Designing a minibinder against a DUF4440 protein

Our starting design is a 63-residue minibinder, lying with a strand, a helix and a tail against its target, a DUF4440 domain-containing protein from Pseudoalteromonas.

The target's sequence: MDKLKQALIALELKLIEPEVRSCKAMLGQLLADDFMEFPASGGAPYYKEGVYDRLTDEVPFTVVQQDYQLRVLADDIAQLIYKAKICVKGASNIKYSHRSSIYKHNGKHWQMQFHQGTPCESFI

The starting binder's sequence: SDERLATTSGNPIYVLLFFLMEKRDEMIKSGKASKEEIEAVESEIKFLKKKYGLDDYDYEYYI

The two are predicted to dock like this:
């Protein structure tokens, strides 16, 4: 339990690292082939190709992720839940959200299957 | 929490601004800071944003 939680937190953190986000090959290994995201912006769902498109000219940002929880849903499926604070370059305010990621083990390693952000009020 | 990490994809000034904005938000939410204390933090944020040319852009994207 604790080892799986820390492993999935590490994967979540890799997905926001500039080095990983600039490398389609690394992203491709971390995201499932049928990956889907419901963006916190409230726009249309993204699929794996849509993630690659968004990262081409990504605006600089600062992010804090905290208060992780792990839910084991099956032997090869887990849900990672956390809170995020995000501020992109030039933004007037920090944006706060709840985050949920579904991870699935593909027989070799864990991949993110689904991600959703939901805007919320500020938190400490 | 023990798993709190700040990550930035840009100039360190963005980290400084982030923590000032976070402090402002916490001061307001707690209700314990004086008006003068909050105004001082807001003035510092405004000064740095103007100095680094950030006043005229609104990039409010979630990741």
């Amino acid at each position: 339990m604790d080892k799986l939680k820390q492993a999935l937190i590490a994967l979540e953190l890799k997905l926001i690292e500039p080095e990983v986000r600039s490398c389609k090959a690394m992203l491709g290994q971390l995201l499932a082939d049928d990956f889907m995201e419901f963006p916190a912006s409230g726009g249309a769902p993204y699929y794996k190709e849509g993630v690659y498109d968004r990262l081409t000219d990504e605006v600089p940002f600062t992010v804090v992720q905290q208060d992780y929880q792990l839910r084991v849903l099956a032997d090869d499926i887990a849900q990672l839940i956390y809170k995020a604070k995000i501020c992109v370059k030039g933004a007037s305010n920090i944006k706060y959200s709840h985050r949920s990621s579904i991870y699935k083990h593909n027989g070799k390693h864990w991949q993110m299957q689904f991600h959703q952000g939901t805007p919320c009020e500020s938190f400490i | 929490s023990d798993e709190r990490l700040a990550t930035t994809s840009g100039n360190p000034i963005y980290v400084l601004l982030f923590f000032l904005m976070e402090k402002r938000d916490e001061m307001i939410k707690s209700g314990k800071a004086s008006k003068e204390e909050i105004e001082a933090v807001e003035s510092e944020i405004k000064f740095l944003k103007k100095k680094y040319g950030l006043d005229d852009y609104d990039y409010e994207y979630y990741i």

The binder's opening strand pairs with the target's backbone at Val63. Its first helix sets Phe18 against the target's Val64, Cys87 and Ile94, and its tail reaches the target's Phe61 and Val88. Every structure and effect here comes from a computer prediction, with nothing measured. Swaps are always in the binder.

We begin with Tyr14Lys and Tyr62Ala. Tyr14 rests on the target's Pro60 and Lys89, while Tyr62 grazes its Arg54 and Arg99. Predicted affinity is far lower. The variant finds no reliable placement, and losing the ring against Pro60 is one possible cause.

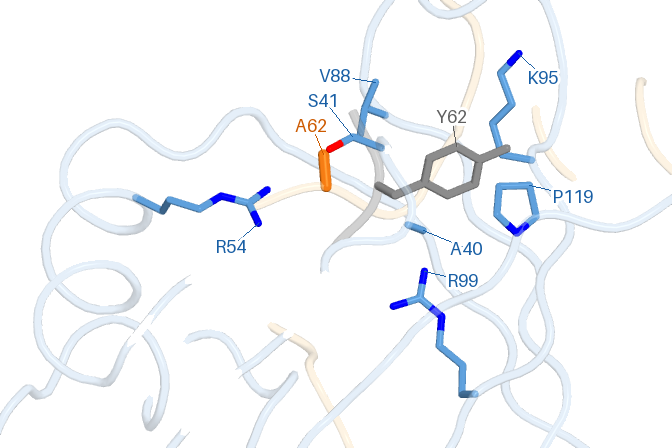
Tyr62Ala overlaid on the earlier pose near the target's Arg54 and Arg99, with the old side chain gray, the new one orange and target residues blue. These views use one predicted model apiece and draw its polar contacts as dashes; some don't hold up in repeat predictions, and the text doesn't count them.

Next come Glu3Tyr and Thr7Glu. Glu3 touches the target's Gln6 and Tyr68, and Thr7 lies on its Ile16 while pairing with Val63. This binder is predicted to bind far less avidly. Again the pose is uncertain, though a charge beside nonpolar Ile16 could be costly.

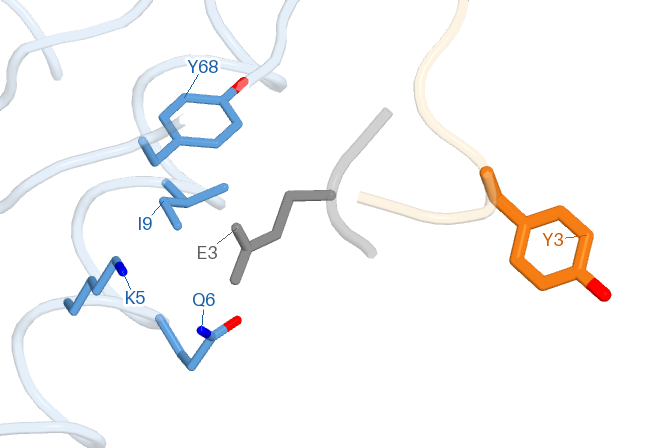
Glu3Tyr overlaid on the earlier pose, near the target's Gln6 and Tyr68.

Now take Arg4Ile and Lys49Met. Arg4 contacts the target's Val64 and Gln66, close to the like charge of Lys85. Lys49 hydrogen-bonds to the target's Ala91 backbone. The variant is a stronger predicted hit and becomes the running best. Ile4 meets the target's Leu13 and Tyr68 and pairs with Gln65, while Met49 lies on its Gly90 and Ser92. The strand seems to shift along its partner, plausibly burying a nonpolar side chain and relieving repulsion.

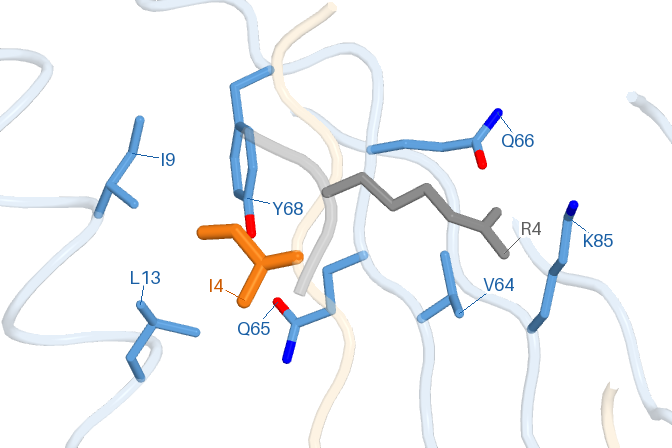
Arg4Ile with the target's Leu13, Gln65, Tyr68 and Lys85.

The next trial combines Glu3Thr and Met21Asn. Glu3 now touches the target's Val64 and Gln66, and Met21 spans its Cys87, Ser92, Asn93 and Ile94. These swaps are expected to lower affinity. Thr3 keeps only Gln66, and Asn21 loses Cys87 and Asn93. A short polar amide probably fills that patch poorly.

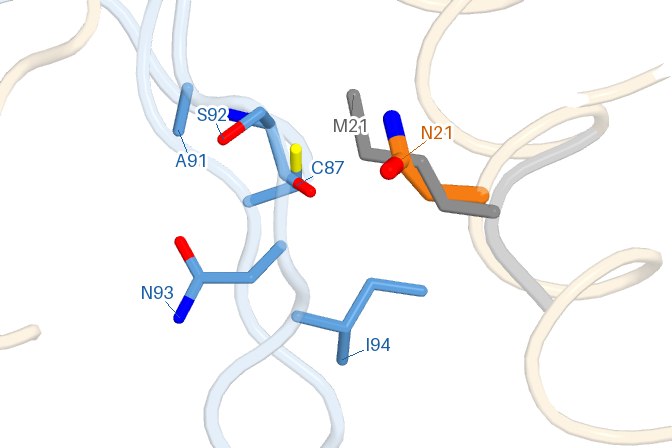
Met21Asn beside the target's Cys87, Ser92 and Ile94.

Met21Asn is then paired with Thr8Ser. Thr8 touches the target's Pro18 and Phe61, bonding to the latter's backbone. The target is predicted to be bound worse than by the running best. Ser8 keeps those hydrogen bonds but leaves Pro18, and Asn21 loses the same contacts as before, so suspicion falls on the shared swap.

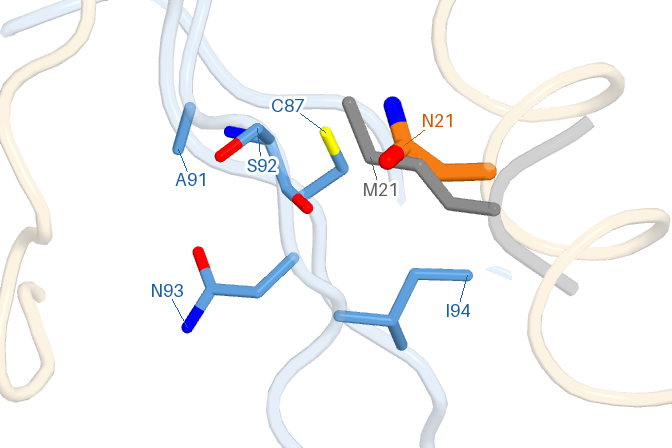
Met21Asn with the target's Cys87, Asn93 and Ile94.

Consider Leu5Gln and Arg24Tyr. Leu5 leans on the target's Val64, and Arg24 bonds to its Ser92 backbone. The running best is expected to remain the better binder. Gln5 still reaches Val64, but Tyr24 has no lasting contact. Either the more polar strand residue or the lost hydrogen bond could be responsible.

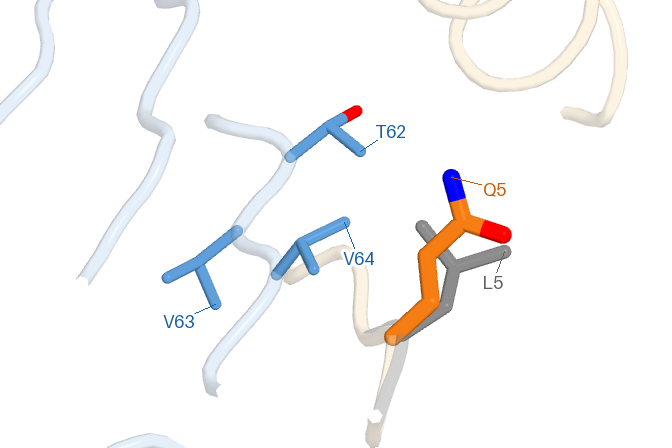
Leu5Gln near the target's Thr62, Val63 and Val64.

Thr8Ser returns, at the target's Pro18 and Phe61, alongside Glu22Leu. Glu22 forms a salt bridge with the target's Lys85. Predicted affinity is higher, and both swaps are carried forward. Ser8 again holds Phe61, while Leu22 nestles against Lys85 and Ile94. Extending the helix's nonpolar face may be worth more than the salt bridge.

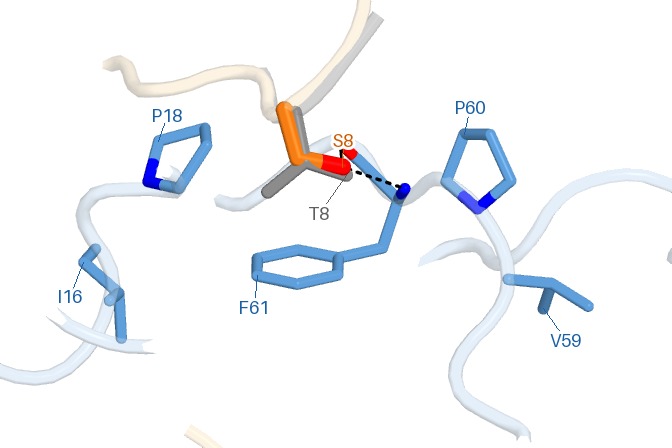
Thr8Ser with the target's Pro18, Pro60 and Phe61.

We turn to Asp2Asn and Tyr62His. Asp2 pairs with the target's Asp67 backbone, and Tyr62 now rests on its Glu37, Tyr46 and Arg54. This variant is predicted to bind more avidly, and it becomes the running best. Asn2 makes only glancing contact. His62 sits against the target's Glu37, Pro39 and Tyr46, with a backbone bond to Arg21. The smaller ring may seat the tail better, though removing a negative charge near Asp67 could also help.

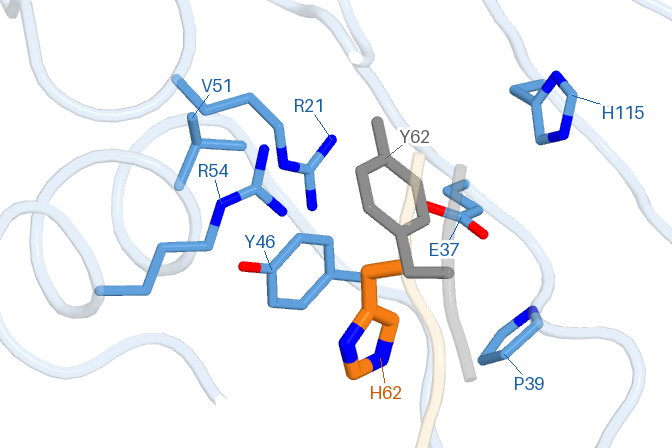
Tyr62His among the target's Arg21, Glu37, Pro39 and Tyr46.

Asp55Asn and Tyr57Glu change residues that only brush the target around Gly90. The result is a comparable predicted hit, so the running best stays. Neither new side chain gains a real hold, suggesting that these positions contribute little through their side chains.

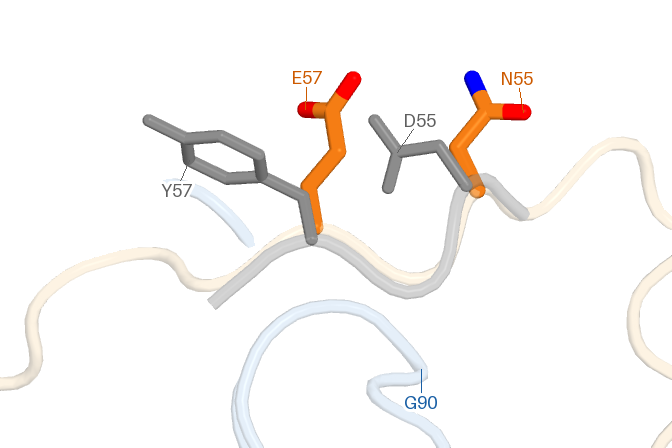
Tyr57Glu and Asp55Asn near the target's Gly90.

Next are Tyr61Ile and His62Trp. Tyr61 lies against the target's Phe61, Ile86, Val88 and Arg99, and His62 against its Glu37, Pro39 and Tyr46. The pair is expected to reduce affinity. Trp62 reaches new partners, including the target's Leu27 and Val51, but Ile61 gives up Ile86, Val88 and Arg99. Perhaps the larger ring cannot repay the loss of its neighbour's anchorage.

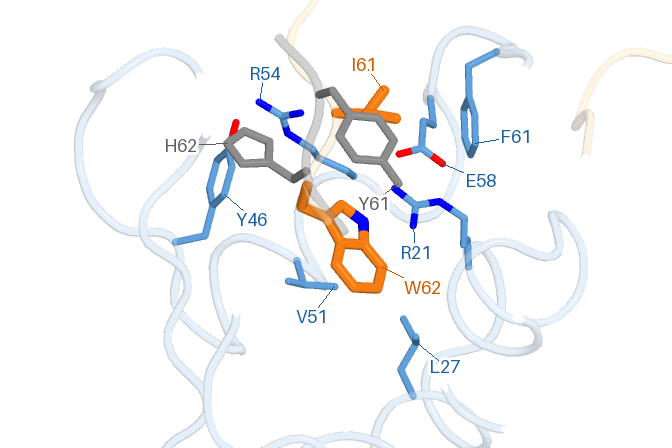
His62Trp and Tyr61Ile with the target's Leu27, Tyr46, Val51 and Phe61.

Then we have Met49His and Tyr57His. Met49 touches the target's Ser92, and Tyr57 skims the same loop. The target is predicted to be bound about as well as before, and neither swap is kept. His49 bonds to the target's Gly90 backbone, His57 has no stable contact, and the binder's Asp56 loses Ser92. The gains and losses may cancel.

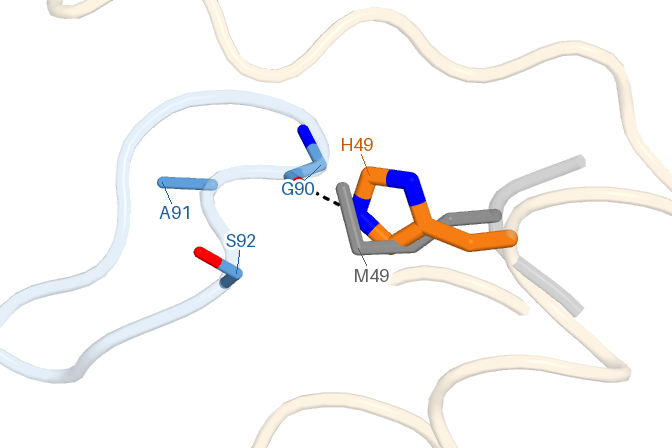
Met49His beside the target's Gly90, Ala91 and Ser92.

The following trial makes Asn2Asp and His62Ile. Asn2 hovers near the target's Asp67, and His62 occupies its site by Pro39. The running best is predicted to bind better than this variant. Asp2 remains loosely engaged, while Ile62 exchanges the target's Pro39 for Arg54. A flat ring may suit this site better, but the restored charge is also a suspect.

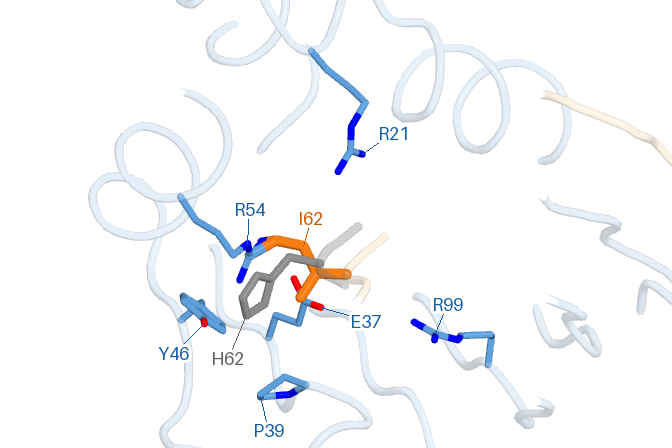
His62Ile near the target's Glu37, Pro39, Tyr46 and Arg54.

Now come Ser1Thr and Asp56Tyr. Ser1 bonds to the target's Asp67, and Asp56 to its Gly90 backbone and to Ser92. Computed affinity is far lower. Thr1 loses its hold, and Tyr56 merely leans on Ser92. A bulky ring probably cannot reproduce aspartate's close hydrogen bonding to this loop.

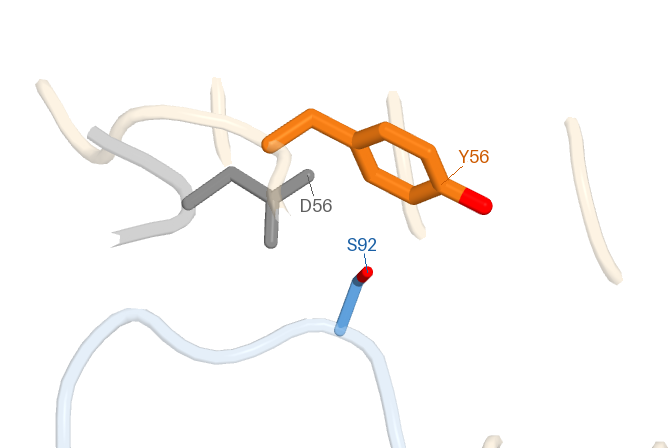
Asp56Tyr by the target's Ser92, with the old binder overlaid on the new pose.

Arg24Tyr reappears with Asp58Pro. Arg24 bonds to the target's Ser92 backbone, and Asp58 forms a salt bridge with its Lys95. This binder is expected to bind much less avidly. Both interactions vanish, and the binder's Asp56 loosens its grip on Ser92. Proline removes the charge and restricts the backbone, which could disturb the neighbouring tail.

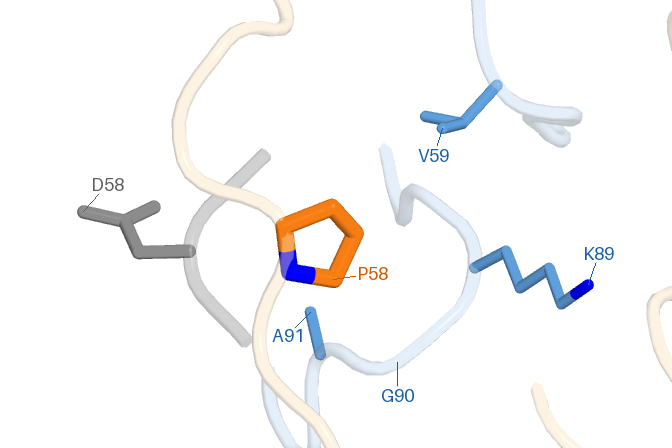
Asp58Pro near the target's Val59, Lys89 and Gly90, with the old binder overlaid on the new pose.

Take Tyr14Ile and Met49Tyr. Tyr14 covers the target's Pro60 and Lys89, and Met49 touches its Ser92. The variant is a weaker predicted hit. Tyr49 bonds along the target's backbone from Gly90 to Ser92, yet Ile14 loses Pro60. An aromatic ring against that proline may matter more than the added bonds.

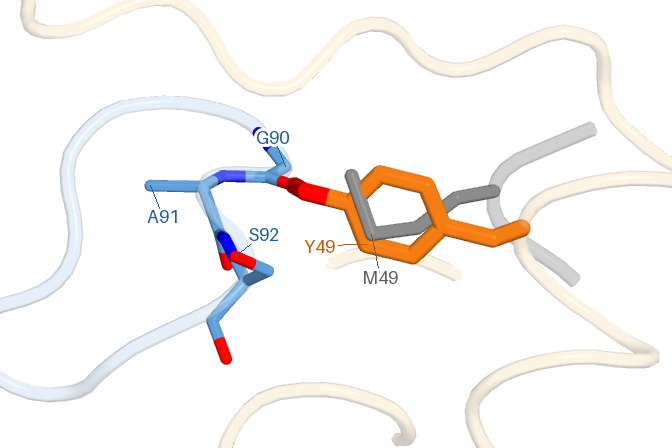
Met49Tyr alongside the target's Gly90, Ala91 and Ser92.

Glu3Thr is tried again, with Ile4Val. Glu3 rests on the target's Gln66, and Ile4 on its Leu13 and Tyr68. These swaps are expected to raise affinity, and both are kept. Thr3 holds Gln66, Val4 retains Leu13 and the pairing with Gln65, and the binder's Asn2 takes over Tyr68. Such small contact changes explain little, although threonine and valine both favor strands.

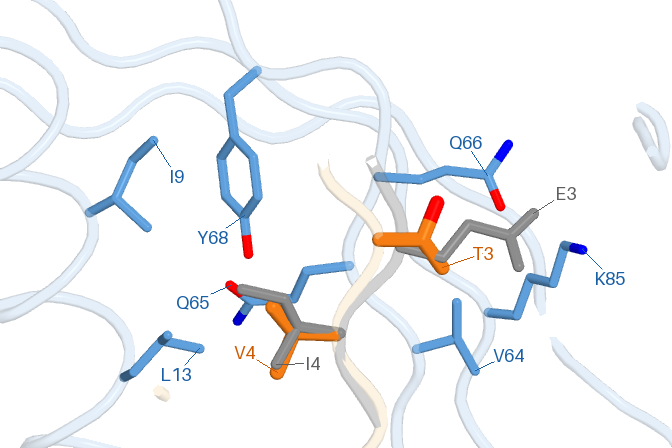
Ile4Val and Glu3Thr with the target's Leu13, Gln65, Gln66 and Tyr68.

Then come Ser8Val and Tyr14Asn. Ser8 bonds to the target's Phe61 backbone, and Tyr14 lies on its Pro60 and Lys89. The target is predicted to be bound less well. Val8 sits on the target's Thr62 without those bonds, and Asn14 hardly reaches the target. Losing either the hydroxyl or the ring could account for this.

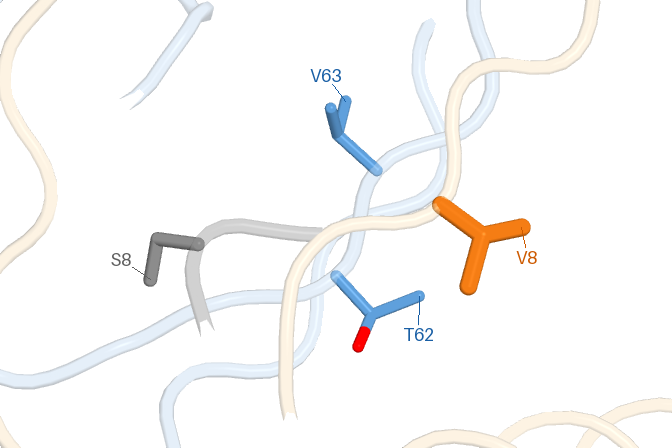
Ser8Val near the target's Thr62 and Val63, with the old binder overlaid on the new pose.

The best design overall therefore carries Asp2Asn, Glu3Thr, Arg4Val, Thr8Ser, Glu22Leu, Lys49Met and Tyr62His. Its interface is confidently modelled, and it is predicted to bind far better than the start.

Its sequence: SNTVLATSSGNPIYVLLFFLMLKRDEMIKSGKASKEEIEAVESEIKFLMKKYGLDDYDYEYHI

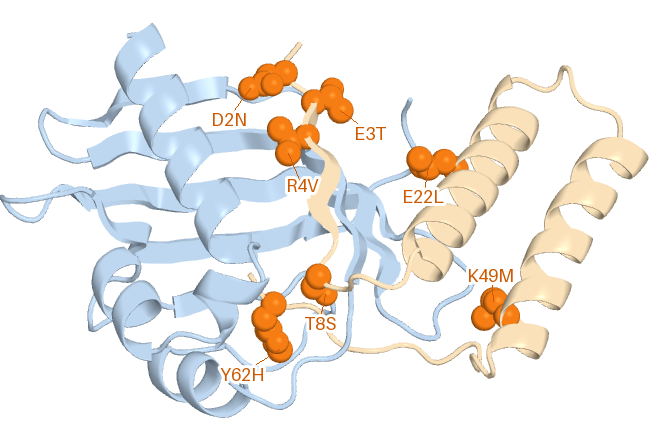
The final complex, with the target pale blue, the binder pale orange and the side chains that differ from the start as orange spheres.

So what does this target want? Swaps always came in pairs, so individual preferences remain inferences. The predictions favor a binder strand paired with the target's Val63 and Gln65, with a branched nonpolar residue at position 4 facing Leu13 and a small hydroxyl at 8 by Phe61. On the binder's helix they favor Tyr14 over the target's Pro60, and nonpolar Phe18, Met21 and Leu22 across the patch around Cys87 and Ile94. In the tail they favor Asp56 for the target's Ser92, Asp58 for its Lys95, an aromatic at 61 by Val88, and a compact ring at 62 by Pro39. The binder's side chains at 55 and 57 look more forgiving.

The predictions argue against a positive charge near the target's Lys85, and against giving up the binder's ring at 14, methionine at 21 or arginine at 24. They also disfavor replacing the tail's anchoring aspartates with a bulky ring or proline, and they give no assurance that extra contacts in one place will repay a lost anchor in another.